The target is Oligopeptidase A from Gammaproteobacteria.

Target sequence: MTNPLLTPFSLPPFSAIKPEHVVPAVTKALEDCRAAVESAVAHGAPYSWENLCQPLAEVDDVLGRIFSPVSHLNSVKNSPELREAYEQTLPLLSEYSTWVGQHEGLYKAYRDLRDGDNYATLNTAPEKSG

Starting minibinder: MTPEQKAEWADDLDFKATVTKMYNRKRDKLILQVRNDNSLSEEEKKEKIDYVHRLIRNQIIALSIVIGSEQSALQ

This is the structural model for those sequences.
């Protein structure tokens, strides 16, 4: 039941990662990414680093930390079972990338962020100048 | 291609450049805040700075996808 790819690790637990862990972990990470996109977009204007960029970057980082050890294992200890699991993730990642690129609400949120770049700068301007 | 399509494409390029500059500016501010935080060890500073770089790079990549960047697209 416990999936080592879904645990918070600093060094990937390569010896604990098995082919059966791969697709479920990537699927879960992508579900979380989709949910984070919808949640951030649902905030509504005005969009900012804190309500749009940071939560999306954080969930993308989690996905990358899950996929990176899988990609590494596939390149250095490629068994038939691991290769098959790895190959099953590729269309999932591609579908997510396409979905993100077609997401009108997300595009509009980034446009709002662009339009307020002076506002974002004022919000992050250092008050303790040295 | 139509004049509307050309204008939209040019607007998307300017949009990407502008938001990329915002992310790079935010990166520099976050790194400066970490470097100036005297409560952090040098090891903790390195970890936080590495994390900031990862987050900003990932967001610039995600932005390229959202805008439909054609850098690796085959025509």
């Amino acid at each position: 039941m416990t999936n080592p790819l879904l645990t918070p690790f600093s060094l990937p637990p390569f010896s604990a990662i098995k082919p059966e862990h791969v697709v479920p972990a990537v699927t879960k990470a992508l579900e979380d990414c989709r949910a984070a996109v919808e949640s951030a977009v649902a905030h509504g204007a005005p969009y900012s680093w804190e309500n749009l960029c940071q939560p999306l970057a954080e969930v993308d980082d989690v996905l990358g930390r899950i996929f990176s050890p899988v990609s590494h294992l596939n390149s250095v200890k490629n068994s038939p079972e691991l290769r098959e699991a790895y190959e099953q993730t590729l269309p999932l990642l591609s579908e997510y990338s396409t979905w993100v690129g077609q997401h009108e609400g997300l595009y509009k949120a980034y446009r709002d962020l662009r339009d307020g770049d002076n506002y974002a700068t004022l919000n992050t301007a250092p008050e303790k100048s040295g | 291609m139509t004049p509307e399509q050309k204008a939209e494409w040019a607007d998307d390029l300017d949009f990407k450049a502008t938001v990329t500059k915002m992310y790079n500016r935010k990166r520099d501010k976050l790194i400066l805040q970490v470097r100036n935080d005297n409560s952090l060890s040098e090891e903790e500073k390195k970890e936080k700075i590495d994390y900031v770089h990862r987050l900003i790079r990932n967001q610039i990549i995600a932005l390229s996808i959202v805008i439909g960047s054609e850098q690796s697209a085959l025509q």

All structures and binding changes here are computed by a model that scores predicted interfaces, not measured.

## Step 1: position 51

Changing binder tyrosine 51 to phenylalanine is predicted to impair binding. Tyr51, on helix 2, only grazes the target's Glu58 and Asp61, yet without its hydroxyl the binder cannot be placed reliably. A polar tip may suit this acidic patch better than a bare ring. The starting design stays.

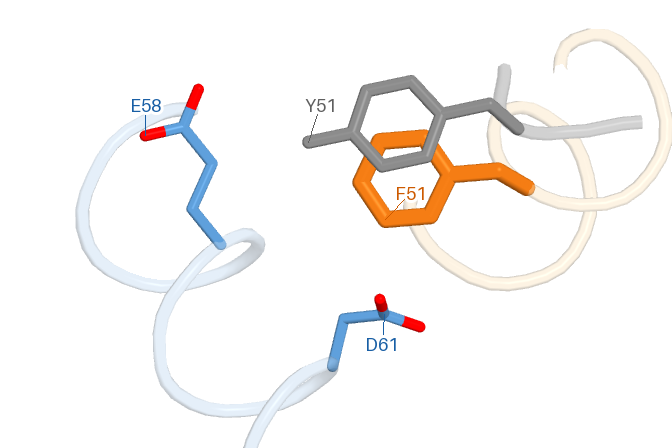
Tyrosine 51 to phenylalanine, with the old side chain in gray, the new one in orange, and target Glu58 and Asp61 in blue. Here and below, any dashes link polar atoms that lie close in one sampled model; the text follows the consensus of the predictions, so the two can differ.

## Step 2: position 15

With phenylalanine 15 to isoleucine, predicted affinity rises sharply. From helix 1, both side chains lie against the target's Tyr107, Tyr110, Arg111 and Arg114. Binder Asp12 and Ile67 now also pack against target Tyr107, and binder Val19 reaches target Leu113, although binder Gln59 loses its hydrogen bond to Tyr110. The smaller hydrophobic residue probably lets its neighbors settle closer. This becomes the best design so far.

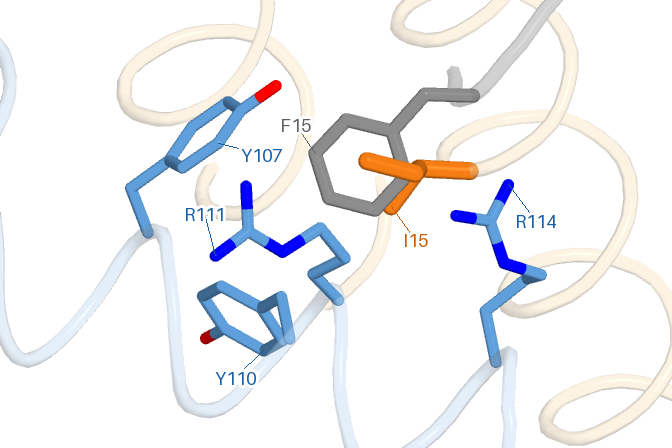
Phenylalanine 15 to isoleucine, among target Tyr107, Tyr110, Arg111 and Arg114.

## Step 3: positions 3 and 19

Proline 3 to phenylalanine, together with valine 19 to arginine, scores far below the best design so far. No dependable binding mode emerges, and both substitutions are dropped. Pro3 has no lasting target contact, whereas Val19 rests on the target's Leu113 and Arg114. A long, positive side chain beside Arg114 is the likelier problem, but the two effects are not separated.

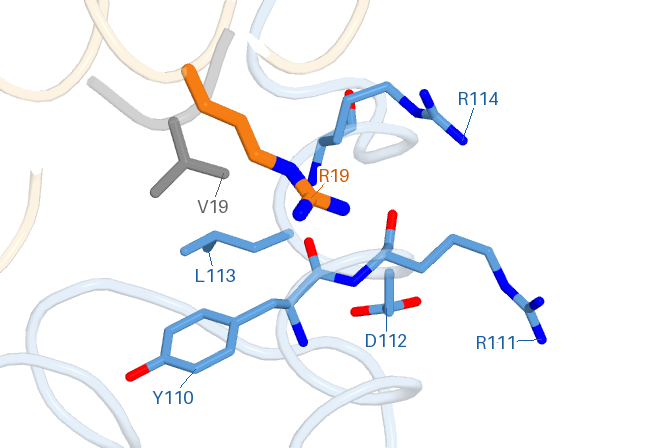
Valine 19 to arginine, overlaid on the earlier pose near target Tyr110, Leu113 and Arg114.

## Step 4: positions 10 and 22

Predicted affinity hardly moves with alanine 10 to glutamate plus methionine 22 to leucine, both on helix 1. Position 10 makes no consistent target contact in either form, and Leu22 meets target Leu113 just as methionine does, which suggests a conservative hydrophobic swap. Binder Gln59 loses its hydrogen bond to the backbone of target Ala57. Neither substitution is kept.

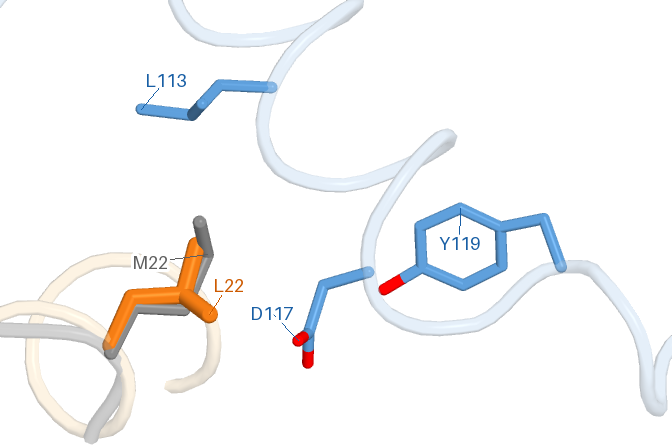
Methionine 22 to leucine, beside target Leu113, Asp117 and Tyr119.

## Step 5: positions 63 and 66

Combining leucine 63 to alanine with valine 66 to isoleucine lowers predicted affinity. On helix 2, Ala63 still touches target Tyr110, but has less hydrophobic surface to offer. Ile66 contacts the target's Val100, Leu106 and Tyr110, without valine's contact to Tyr107. On helix 1, binder Val19 changes partners and Lys26 loses its salt bridge, so the packing change may spread across the interface. The pair is discarded.

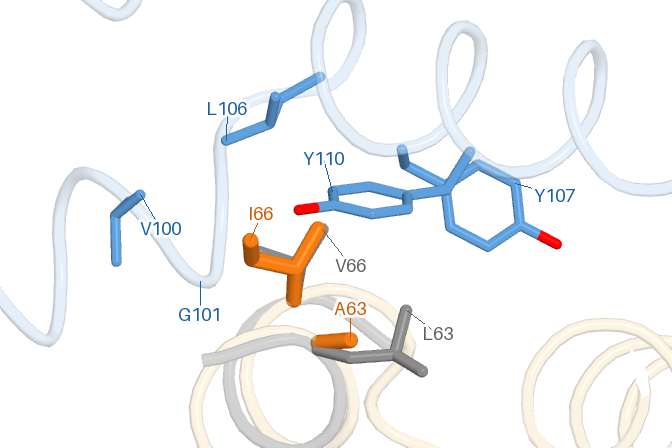
Leucine 63 to alanine and valine 66 to isoleucine, with target Val100, Leu106, Tyr107 and Tyr110.

## Step 6: position 26

Lysine 26 to glutamine scores about level with the best design so far. Lys26, on helix 1, lies against target Trp49 and forms a salt bridge with target Glu50. Glutamine preserves the tryptophan contact and gives up the charge pair, which therefore seems to contribute little. Lysine stays.

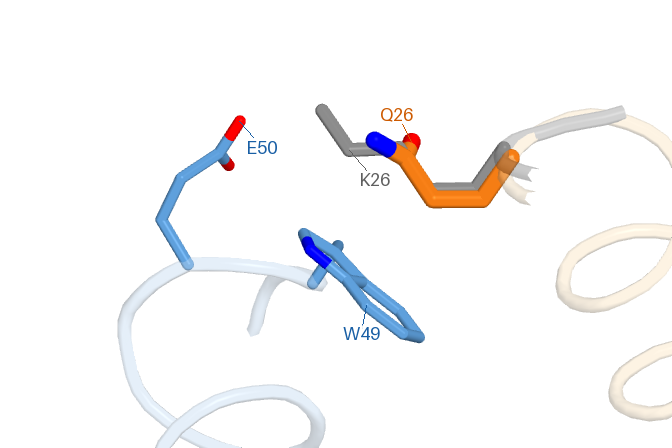
Lysine 26 to glutamine, next to target Trp49 and Glu50.

## Step 7: position 12

Aspartate 12 to leucine is predicted to improve binding. Asp12, on helix 1, both touches and hydrogen-bonds to target Tyr107. Leucine can only pack, but a nonpolar side chain plausibly suits the aromatic ring better than a carboxylate that must shed water. Among other adjustments, binder Tyr51 settles against target Asp61, while binder Ile67 leaves target Tyr107 and Tyr110. Leu12 is carried forward.

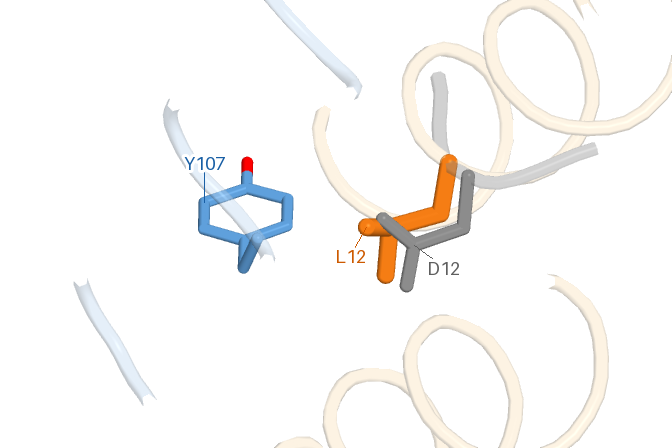
Aspartate 12 to leucine, beside target Tyr107.

## Step 8: position 54

On changing arginine 54 to tyrosine, predicted affinity falls steeply. Arg54 reaches from helix 2 to form a salt bridge with target Asp61, whereas the neutral ring merely brushes the target's Asp60 and Asp61. Leaving these acids without their positive partner is the likely cost. The bridge from binder Lys26 to target Glu50 also disappears. Arginine is retained.

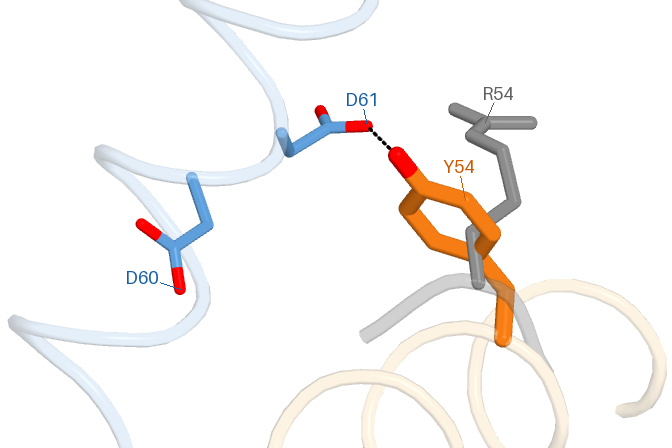
Arginine 54 to tyrosine, near target Asp60 and Asp61.

## Step 9: position 70

Glutamate 70 to arginine leaves predicted binding essentially unchanged. Glu70, late in helix 2, touches target Tyr107 and sits near the like-charged target Glu104. Arginine keeps the ring contact and turns that apparent repulsion into a salt bridge. Water may screen charges at this end of the interface, blunting the benefit. The substitution is not adopted.

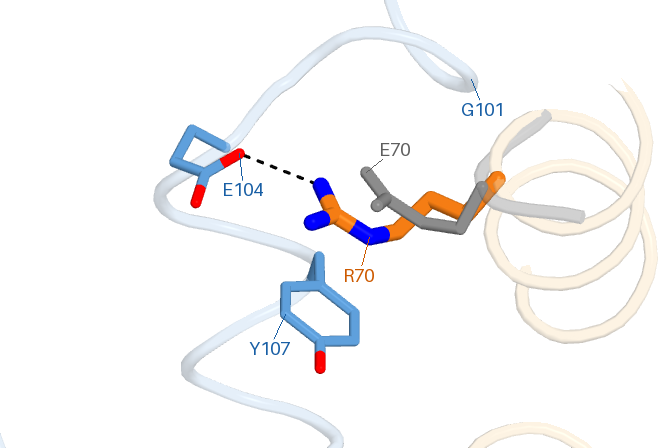
Glutamate 70 to arginine, with target Gly101, Glu104 and Tyr107.

## Step 10: position 55

Leucine 55 to aspartate is predicted to impair binding severely. Leu55, on helix 2, covers the target's Ala57 and Asp61, and with aspartate the model finds no convincing complex. The substitution probably both removes hydrophobic packing and pushes negative charge toward target Glu58 and Asp61. Leucine remains.

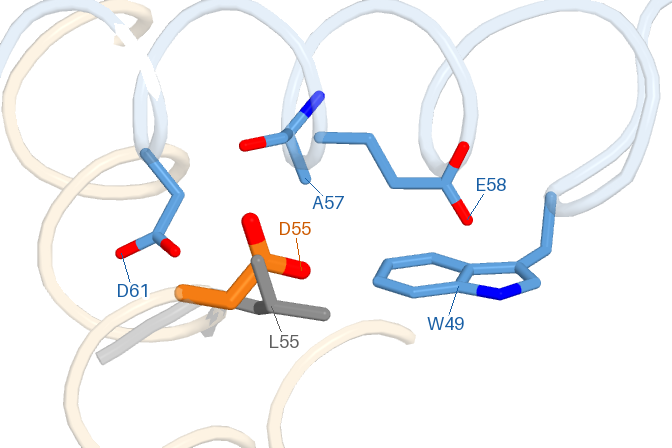
Leucine 55 to aspartate, overlaid on the earlier pose with target Trp49, Ala57, Glu58 and Asp61.

## Step 11: positions 26 and 70

Pairing lysine 26 to glutamine with glutamate 70 to lysine makes no appreciable difference to predicted affinity. The binder trades a salt bridge to target Glu50 for one to target Glu104, while holding on to the target's Trp49 and Tyr107. Given steps 6 and 9, two minor effects seem likelier than two large ones cancelling. Neither substitution goes forward.

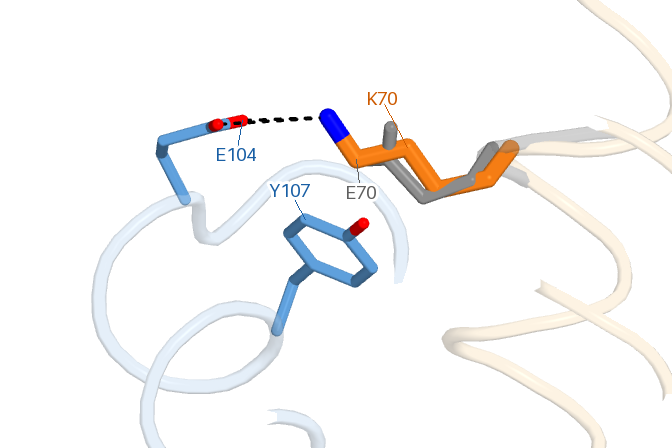
Glutamate 70 to lysine, beside target Glu104 and Tyr107.

## Step 12: position 26

Lysine 26 to aspartate scores far below the best design so far. Where lysine engages target Trp49 and Glu50, this variant has no trustworthy placement. Since glutamine is tolerated, the missing salt bridge is an unlikely explanation by itself. More probably, aspartate repels Glu50 and is too short and polar to lie along the tryptophan. Lys26 is kept.

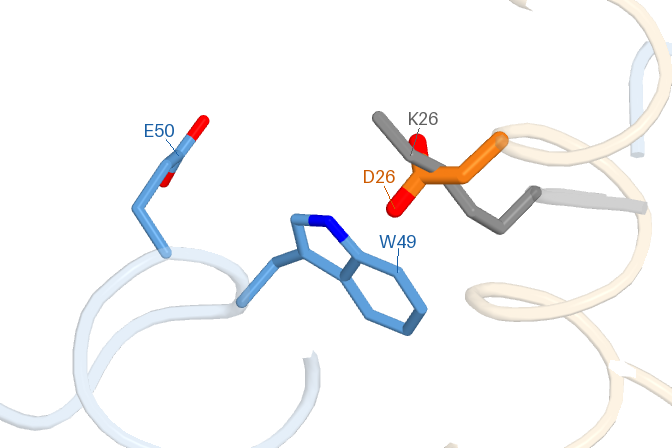
Lysine 26 to aspartate, near target Trp49 and Glu50.

## Step 13: position 66

Valine 66 to isoleucine, this time alone, is predicted to impair binding. Both residues contact the target's Val100, Leu106, Tyr107 and Tyr110, so their partners do not explain the difference. The extra carbon may crowd a snug site, and binder Tyr51 does lose contact with target Asp61. This substitution could account for some of the loss in step 5. Valine stays.

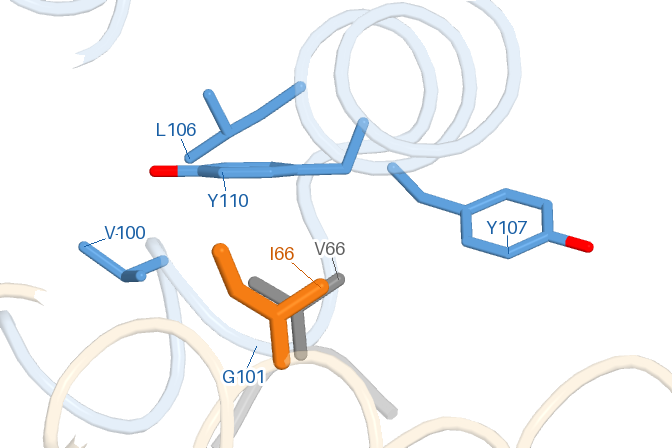
Valine 66 to isoleucine, among target Val100, Leu106, Tyr107 and Tyr110.

## Step 14: positions 23 and 51

With tyrosine 23 to leucine and tyrosine 51 to lysine together, predicted affinity rises. Leu23, on helix 1, maintains the packing against target Trp49 and Cys53. Lys51 exchanges tyrosine's contact with target Asp61 for a salt bridge to target Glu58. Binder Leu30, Leu55 and Asn58 gain contacts with the target's Trp49, Glu58 and Asp60, respectively. Better charge matching and a closer fit may both help, though neither substitution is tested alone. Both join the best design so far.

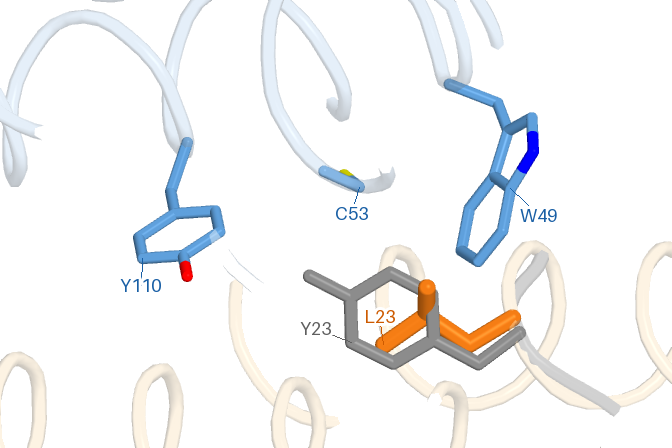
Tyrosine 23 to leucine, with target Trp49, Cys53 and Tyr110.

## Step 15: position 15

Isoleucine 15 to aspartate brings a large fall in predicted affinity. Ile15 nestles among target Tyr107, Tyr110, Arg111 and Arg114, but aspartate holds none of them steadily. The binder shifts, and its Asp11, Asp14 and Thr18 all let go of Arg114. Despite the nearby arginines, this site appears to need hydrophobic packing. The substitution is rejected.

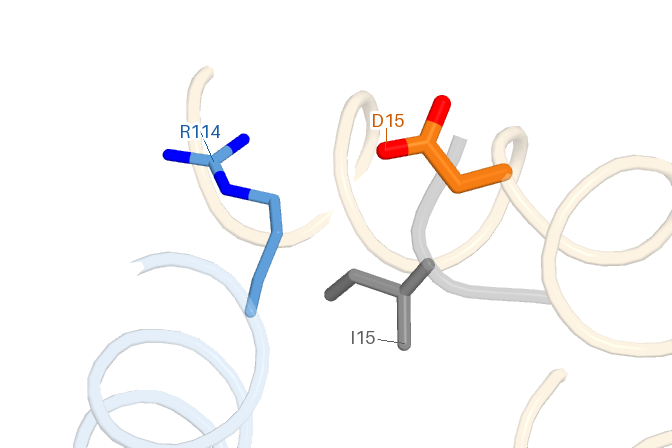
Isoleucine 15 to aspartate near target Arg114, with the earlier binder overlaid on the new pose.

## Step 16: position 15

Isoleucine 15 to valine scores on a par with the best design so far. Valine retains target Tyr110, Arg111 and Arg114 but no longer reaches target Tyr107, which binder Ile67 now touches. Either compact, branched hydrophobic residue seems to serve. Isoleucine is retained.

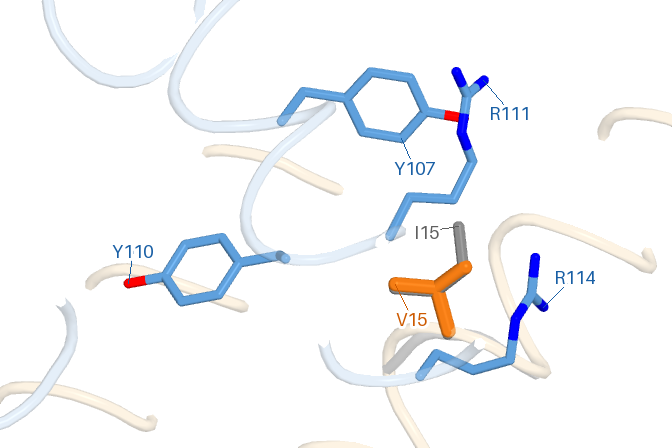
Isoleucine 15 to valine, among target Tyr107, Tyr110, Arg111 and Arg114.

## What the predictions favor

The overall best design comes from step 14. It carries Leu12, Ile15, Leu23 and Lys51, scores far above the start, and has a confidently predicted interface.

Final sequence: MTPEQKAEWADLLDIKATVTKMLNRKRDKLILQVRNDNSLSEEEKKEKIDKVHRLIRNQIIALSIVIGSEQSALQ

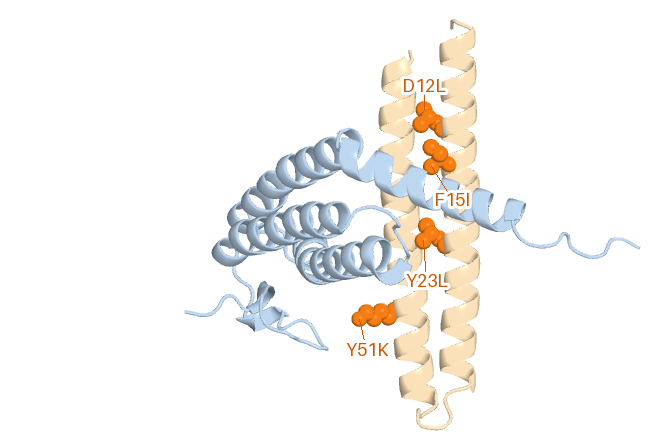
The final complex, with the target in pale blue, the binder in pale orange, and side chains that differ from the start as orange spheres.

Along the target surface from Val100 to Arg114, the predictions favor hydrophobic side chains of modest size: leucine at binder position 12, isoleucine or valine at 15, and valine at 66. Phenylalanine at 15 and isoleucine at 66 appear too large. Binder Val19 and Leu63 are reasonable to keep, though each is changed only in a pair. Beside this packing, binder Asp11 and Asp14 form salt bridges with target Arg114.

At the target's Glu58 and Asp61, the predictions favor positive charge next to hydrophobic contact: binder Arg54 and Leu55, plus Lys51 in combination with Leu23, which lies against target Trp49. Binder position 26 also meets Trp49 and accepts lysine or glutamine. Salt bridges to target Glu50 and Glu104 make little predicted difference. The clearest things to avoid are aspartate at binder positions 15, 26 or 55, tyrosine in place of Arg54, and probably arginine at 19.